Side-chain substitutions in a nanobody against a bacterial SnoaL-like protein

The target was a bacterial SnoaL-like domain-containing protein, possibly just one domain of it. Its site combined helical residues with nearby loops and strands, including the end of the chain. All structures and outcomes here came from a structural model, so they are plausible predictions that have not been verified by experiment.

Target sequence: MQRQYFGVIYAGKAENKIDNQTRINMSTQNFAKEWINSWNSHNLEEILSHYSEDIEITTPMIKLATGSDTDILKGKENVANYWKRALDKIPSLHFELYDVTYGVNSIAIYYKSVMNKKAIEVMFFDQNGKVNKMFAHYTE

Starting nanobody: QVQLVESGGGLVRTGGSLRLSCAASGSNLRNYIFKWYRQAPGLQREWIATIFDDGVVFYASSVEGRFTGSRENEETVYLYLNNLEPEDTAVYYCEVGRFWGPRKYWGQGTQVTVSS

This is the structural model for those sequences.
């Protein structure tokens, strides 16, 4: 199911509720917060729930953290193994959300990452609302 | 141009320990990341550890728990080799470079030989 990225206000009755625009805005901002929370909980299953089976991640950290000869990791199982090792290695991992921007079937999440770096994750969604491509960028 | 010199290798018995050093010179290395590799005769180089500019270290599973990497300053890193086994026999190399660019520098290596 594809996530909604924009709120649309419809006139109508809303009993005992936050107005529709505020509710829709809160819902369209939820993905980034849920993603951050999944990492901060160190819950690999919750993290992976955001991603498709054919996910491809591109990050300079793969070569640095694993000695791989490629910057791209393909497939949910391979990504799961990589992130399990990262979570085990960095038990103090805690992300802090700074800002979020939206594009065509995509999101960019700007946040405080590990190793005293700031990061931007550019993520693209498939037809089921799962991330199937992700590009990581870091400050020096 | 960056120059690297590895040192500290030698001959040790199984279960022994060594400290390897990598000293870099020739430029400002504030944001550079150091890696340790090793290469046994007839094999491809094996990644051992990465030491980030803030001192965080990642290890290959084959050495985790036995080897400890550390960073003294922008120009010098160490690799402490503990509980050495004959399979750890190799030339150990240091590499340095930025994480975002392709330019990497290597040293000549230092030999570690572990006898039974």
């Amino acid at each position: 199911m594809q996530r909604q990225y924009f709120g649309v206000i419809y006139a109508g009755k809303a009993e005992n509720k936050i107005d529709n625009q505020t509710r829709i805005n809160m819902s369209t901002q939820n993905f980034a917060k849920e993603w951050i929370n999944s990492w901060n909980s160190h819950n690999l299953e919750e993290i992976l729930s955001h991603y498709s089976e054919d996910i491809e991640i591109t990050t300079p950290m793969i070569k640095l953290a694993t000695g791989s000869d490629t910057d791209i990791l393909k497939g949910k199982e391979n990504v799961a193994n990589y992130w399990k090792r990262a979570l085990d290695k960095i038990p103090s991992l805690h992300f802090e959300l700074y800002d979020v921007t939206y594009g065509v079937n995509s999101i960019a999440i700007y946040y405080k990452s590990v190793m005293n770096k700031k990061a931007i994750e550019v993520m693209f969604f498939d037809q089921n609302g799962k991330v199937n491509k992700m590009f990581a960028h870091y400050t020096e | 141009q960056v120059q690297l010199v590895e040192s500290g290798g030698g001959l040790v018995r199984t279960g022994g320990s060594l400290r390897l050093s990598c000293a870099a010179s020739g430029s400002n290395l504030r944001n550079y990341i150091f890696k340790w590799y090793r290469q046994a005769p007839g094999l491809q180089r094996e990644w051992i550890a990465t030491i980030f500019d803030d001192g965080v270290v990642f290890y290959a599973s084959s050495v985790e728990g036995r080897f400890t990497g550390s960073r003294e300053n922008e120009e010098t890193v160490y690799l402490y080799l503990n509980n050495l086994e004959p399979e750890d026999t190799a030339v150990y190399y240091c590499e340095v470079g930025r994480f975002w660019g392709p330019r990497k520098y290597w040293g000549q290596g230092t030999q570690v030989t572990v006898s039974s």

Numbering is sequential along each chain and follows no antibody scheme. At the start, binder I33, K35, T50, F52 and F99 surrounded target L64, while binder F52, D54 and V56 met target M115. Binder W47 lay along target A65, T66 and G67, and binder R98, F99 and W100 gathered at target E140. Each candidate was made from, and compared with, the best design so far, called the template.

1. K35F, in CDR1, was predicted to be severely damaging. Binder K35 had rested against target L64, but with phenylalanine the model could not place the nanobody reliably. A ring might seem a natural partner for leucine, yet it is broader and stiffer than lysine's flexible chain and may not have fitted.

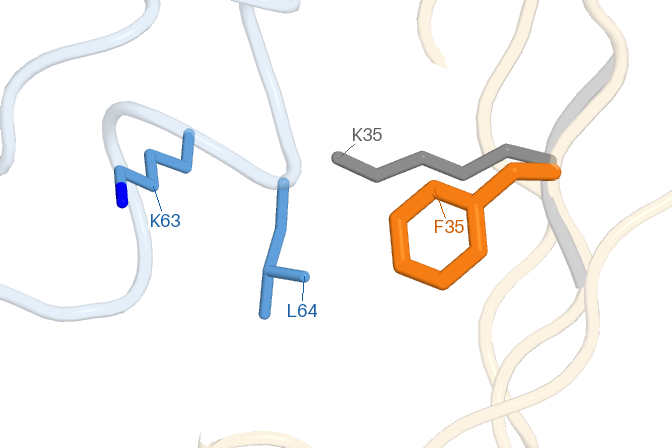
Binder K35F beside target K63 and L64, with the old side chain gray, the new one orange and target residues blue. In every panel, a dashed line is a polar contact in that particular model; some don't hold up in repeat predictions, and the text doesn't count them.

2. F58L, in CDR2, was predicted to impair binding greatly. Binder F58 had lain against target A65 and K89, and the leucine variant had no dependable binding mode. Leucine kept the hydrophobic character, so the missing feature was probably the ring's reach or flat face, which suits both an alanine methyl and the carbon chain of a lysine.

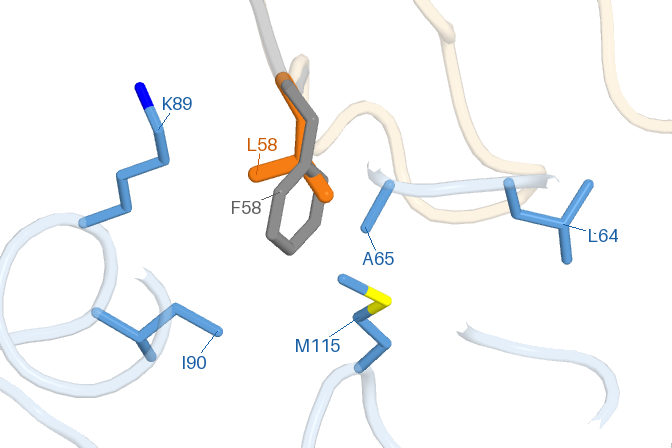
Binder F58L with target L64, A65, K89, I90 and M115.

3. The CDR2 substitution F52W was computed to be highly unfavorable. Binder F52 had sat among target M61, L64 and M115, all nonpolar, and the tryptophan variant yielded no trustworthy complex. The larger ring may have been hard to accommodate with the surrounding binder residues unchanged.

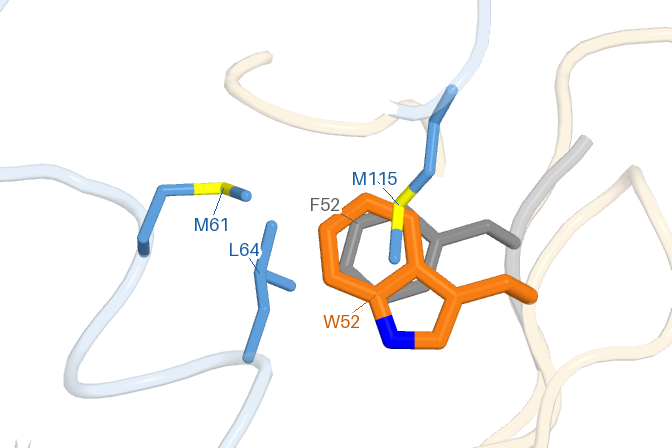
Binder F52W with target M61, L64 and M115.

4. V57I, also in CDR2, was predicted to be tolerated, with no real gain. Valine and isoleucine both only grazed target K89, so the extra carbon apparently had little to act on. The starting design remained the template.

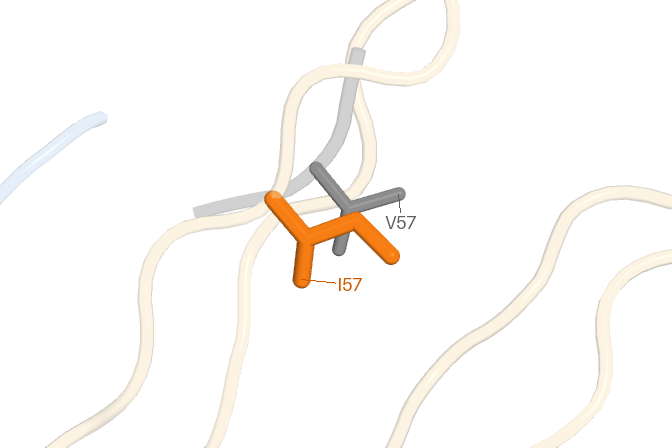
Binder V57I, with no target residue near enough to draw.

5. T50D, in CDR2, was predicted to destabilize the complex severely. Binder T50 had hydrogen-bonded to the backbone of target L64 while also nestling against that residue. With aspartate, no convincing pose emerged. Threonine offers a hydroxyl and a methyl, whereas a carboxylate normally cannot donate a hydrogen bond and is costly to bury beside leucine, which likely explains the loss.

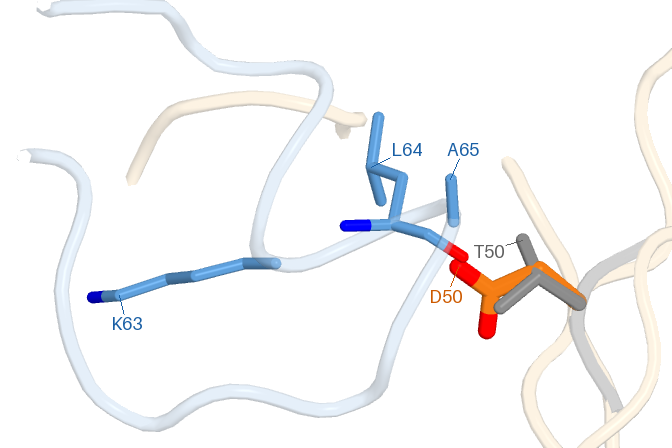
Binder T50D, overlaid on the earlier pose, with target K63, L64 and A65.

6. D54V, in CDR2, was predicted to improve binding. Both the old and the new residue leaned on target M115, so the partner stayed the same and only the chemistry changed. Valine presumably suited the nonpolar methionine better than a charged group that has to give up water to approach it. This candidate became the template.

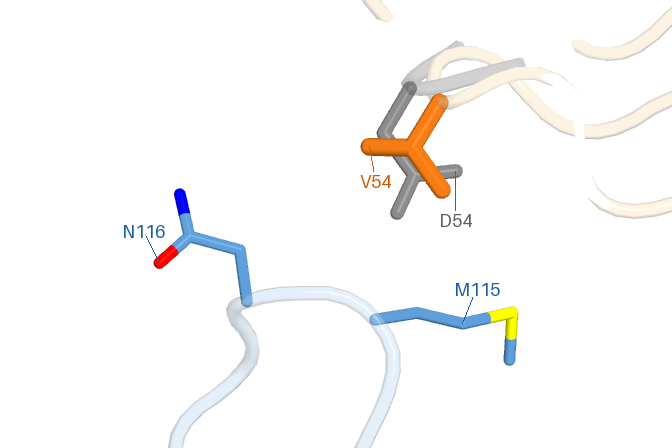
Binder D54V with target M115 and N116.

7. N28I, in CDR1, was computed to be neutral. Neither residue made lasting contact with the target, so the added hydrophobic surface had no partner. The substitution was not kept.

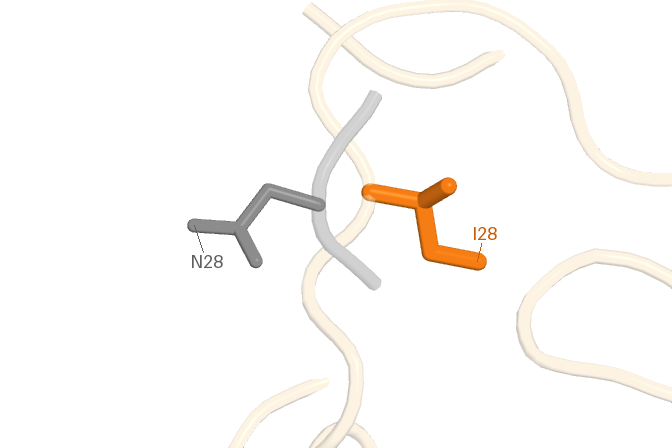
Binder N28I, with the old binder overlaid on the new pose and no target residue near enough to draw.

8. T50N, V54Y and F58Y in CDR2, together with F99L in CDR3, were predicted to be very damaging. Binder N50 kept the backbone hydrogen bond to target L64 but no longer packed against it, and binder K35 lost that leucine too. Binder F99 had spanned target P60, L64, Y138, T139 and E140, whereas L99 reached only L64. Binder Y58 still met target A65, and Y54 added hydrogen bonds to target N116 and the M115 backbone. The new polar contacts apparently could not make up for the lost packing, although no single substitution could be blamed.

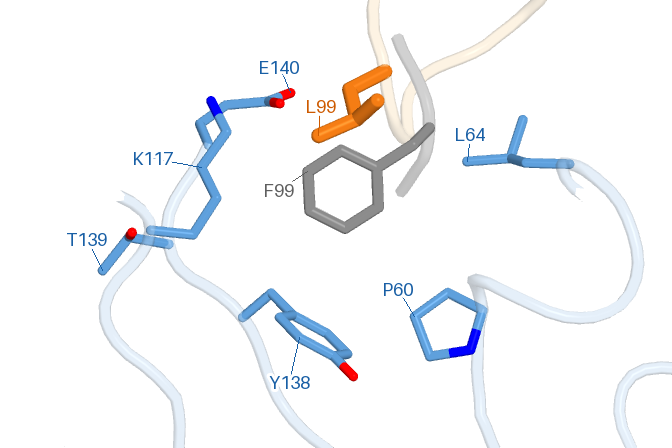
Binder F99L with target P60, L64, K117, Y138, T139 and E140.

9. The combination of T50E, F58R, Y59W and F99D was predicted to impair binding drastically. The model settled on no reliable arrangement. Charges had replaced the binder residues covering target L64, A65 and the patch around P60 and Y138, a plausible cause. Binder Y59 had bonded to target R85 through its backbone, which tryptophan could in principle also do, but its own effect could not be separated.

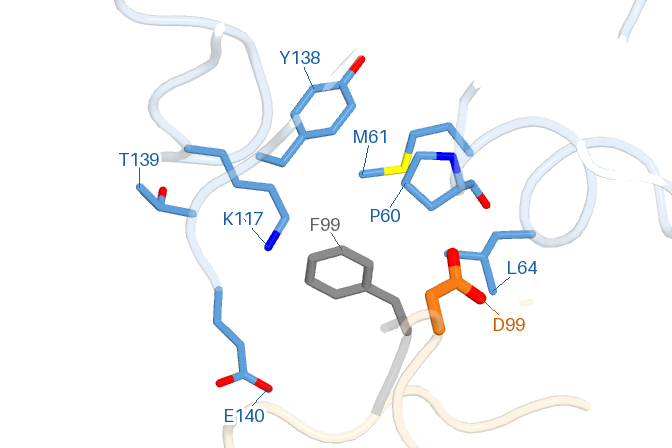
Binder F99D, overlaid on the earlier pose, with target P60, M61, L64, K117, Y138, T139 and E140.

10. N31S, F52Y, D53W and R98M, spread over all three CDRs, were computed to be strongly unfavorable. No credible complex was found. In the template, binder N31 touched target E140, R98 formed a salt bridge with it, and D53 only brushed target K117. Methionine could not keep that bridge, tryptophan added bulk, and Y52 brought a hydroxyl to the nonpolar patch of target M61, L64 and M115. Any of these may have contributed.

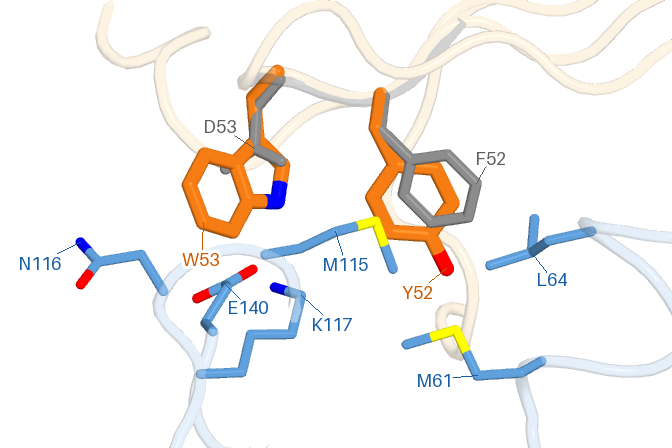
Binder F52Y and D53W, overlaid on the earlier pose, with target M61, L64, M115, N116, K117 and E140.

11. Together, T50P, F58G, R98K and W100L were predicted to destabilize the complex greatly. The pose was again too uncertain to interpret. Proline removed the hydroxyl that had bonded to the target L64 backbone, and glycine removed the ring over target A65. Binder R98 and W100 had both engaged target E140, but the group's result said little about either substitution alone.

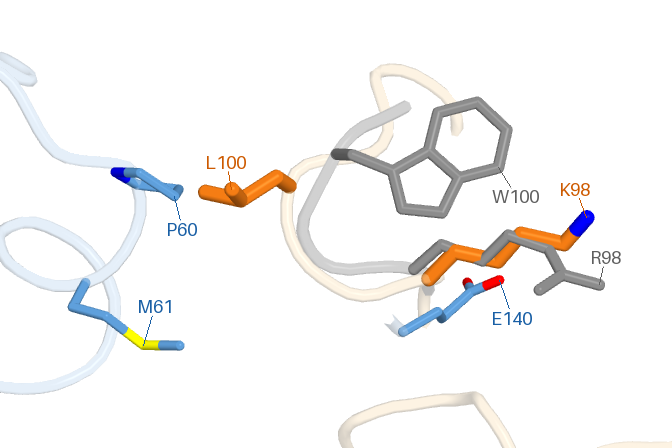
Binder W100L and R98K, overlaid on the earlier pose, with target P60, M61 and E140.

12. T50A, F52W, R98Q and F99I were predicted to be damaging as a set. Binder A50 scarcely reached target L64, Q98 lost the salt bridge to target E140, and I99 retained only target L64 from phenylalanine's broad footprint. Binder W52, however, kept target M61, L64 and M115, reached I90 and hydrogen-bonded to the L64 backbone. The smaller residue at 50 may have made room for the tryptophan, which had given no reliable pose in candidate 3. The D54V design remained the template.

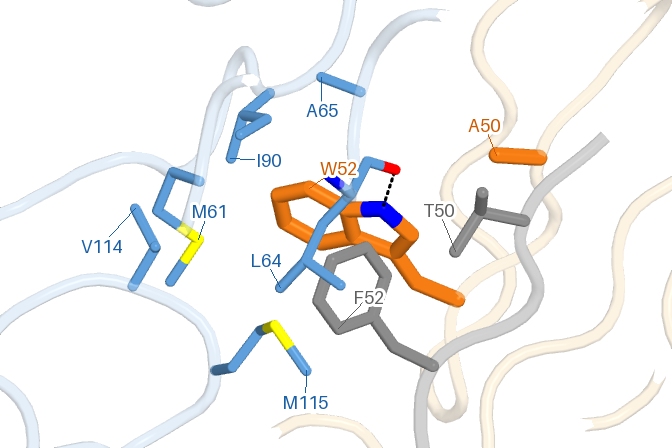
Binder F52W and T50A with target M61, L64, A65, I90, V114 and M115.

13. W100L alone, in CDR3, was predicted to be advantageous. Binder W100 had touched and hydrogen-bonded to target E140. Leucine stayed against E140, bonded to it through the binder backbone and also met target P60. Binder F99 gained target M61 and K117, and F58 gained target A86, while binder N31 and F99 lost E140 and I33 lost target L64. The smaller side chain may have let the loop settle better on nonpolar surface. This candidate became the template, which suggested that the trouble in candidate 11 lay with the other substitutions.

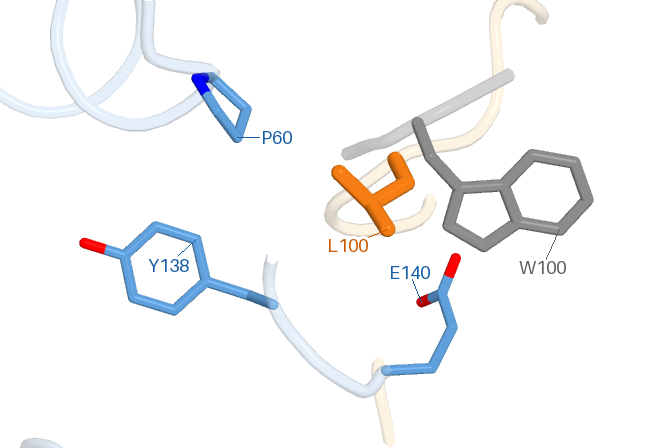
Binder W100L with target P60, Y138 and E140.

14. R98S, in CDR3, was predicted to leave binding essentially unchanged. In this template binder R98 only skimmed target E140, as did serine, so there was no steady salt bridge left to lose. Binder F99 slipped off target P60 without evident cost. Arginine was retained.

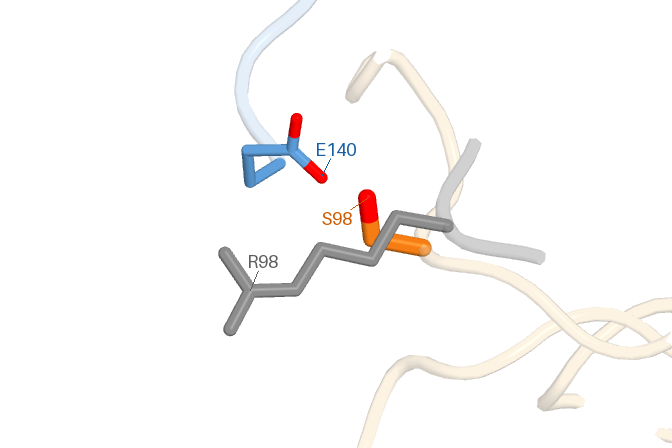
Binder R98S with target E140.

15. The CDR3 charge reversal R103E was predicted to be tolerated, without benefit. Neither side chain engaged the target consistently, which probably explains why the charge mattered so little. The template stayed as it was.

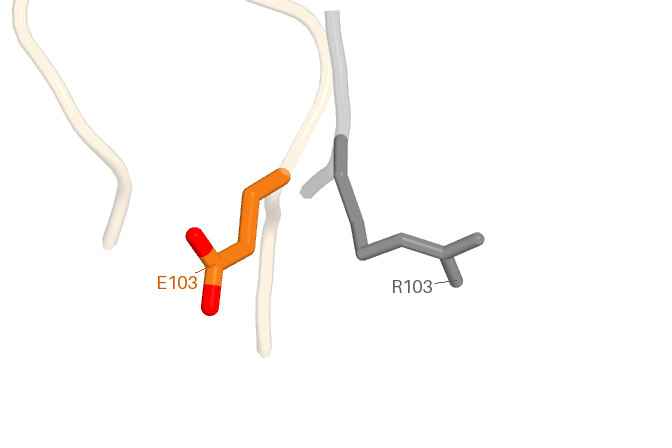
Binder R103E, with no target residue near enough to draw.

16. V57A, in CDR2, was computed to make no appreciable difference. Alanine, like valine and isoleucine before it, made only glancing contact with target K89. Size at this position seemed unimportant over that range, and the candidate was not adopted.

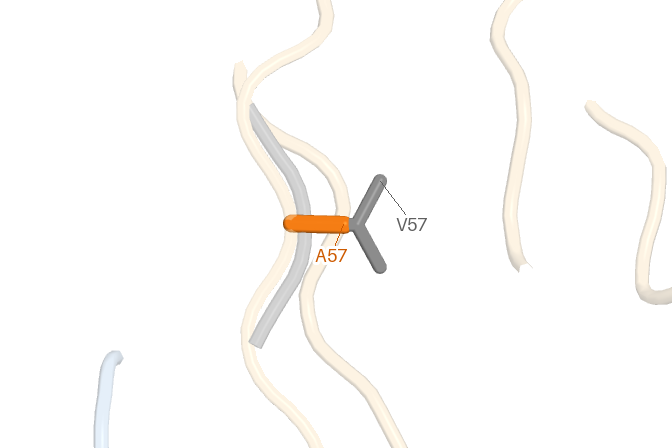
Binder V57A, with no target residue near enough to draw.

17. F34V in CDR1, V57A in CDR2, and G97H and P102E in CDR3 were jointly predicted to stabilize the complex. Binder positions 34 and 102 had no sustained target contact before or after, A57 still only grazed target K89, and H97 gained a faint touch on target L64. Binder I33 returned to L64, while F99 lost target P60 and L100 lost its backbone bond to target E140. These contacts did not clearly explain the gain. V57A had been neutral alone, so the others may have acted by reshaping the loops, but none was isolated. All four were carried forward.

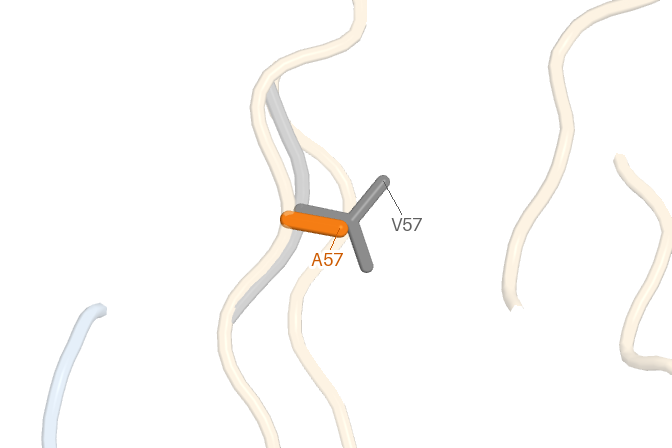
Binder V57A in this candidate, with no target residue near enough to draw.

Candidate 17 was the best design overall, carrying F34V, D54V, V57A, G97H, W100L and P102E. It had a confidently modelled interface and was predicted to bind far better than the start.

Final nanobody: QVQLVESGGGLVRTGGSLRLSCAASGSNLRNYIVKWYRQAPGLQREWIATIFDVGVAFYASSVEGRFTGSRENEETVYLYLNNLEPEDTAVYYCEVHRFLGERKYWGQGTQVTVSS

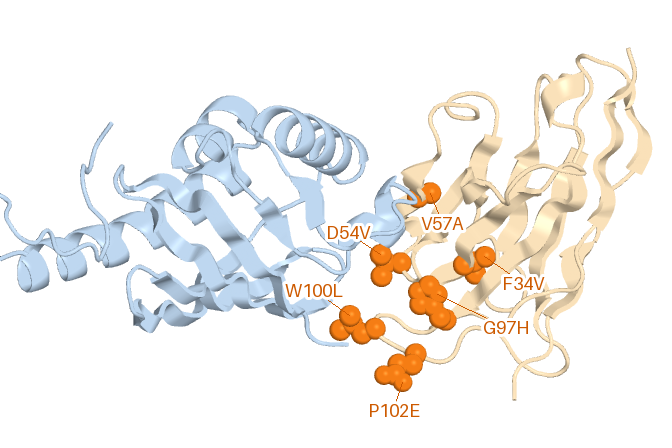
The whole final complex, with the target pale blue, the binder pale orange and side chains that differ from the start as orange spheres.

The predictions favored a close, largely nonpolar fit around target L64 and M115. Target L64 was enclosed by binder I33, K35, T50, F52 and F99, with slender lysine preferred to a ring at 35 and threonine supplying both packing and a hydrogen bond at 50. Phenylalanine was favored at binder 52 and 58, and probably at 99, although that position was changed only in groups. Compact hydrophobic residues did well at the edges, with V54 on target M115 and L100 on target P60 and E140. Binder W47 covered target A65 to G67, and binder E64 formed salt bridges with target R85 and K89, though neither was varied.

The predictions argued against placing charge on the nonpolar patches, enlarging F52, shrinking F58, or trading broad packing for extra hydrogen bonds. Binder positions 28, 57 and 103, and 98 once L100 was present, accepted the single substitutions tried but offered no predicted gain.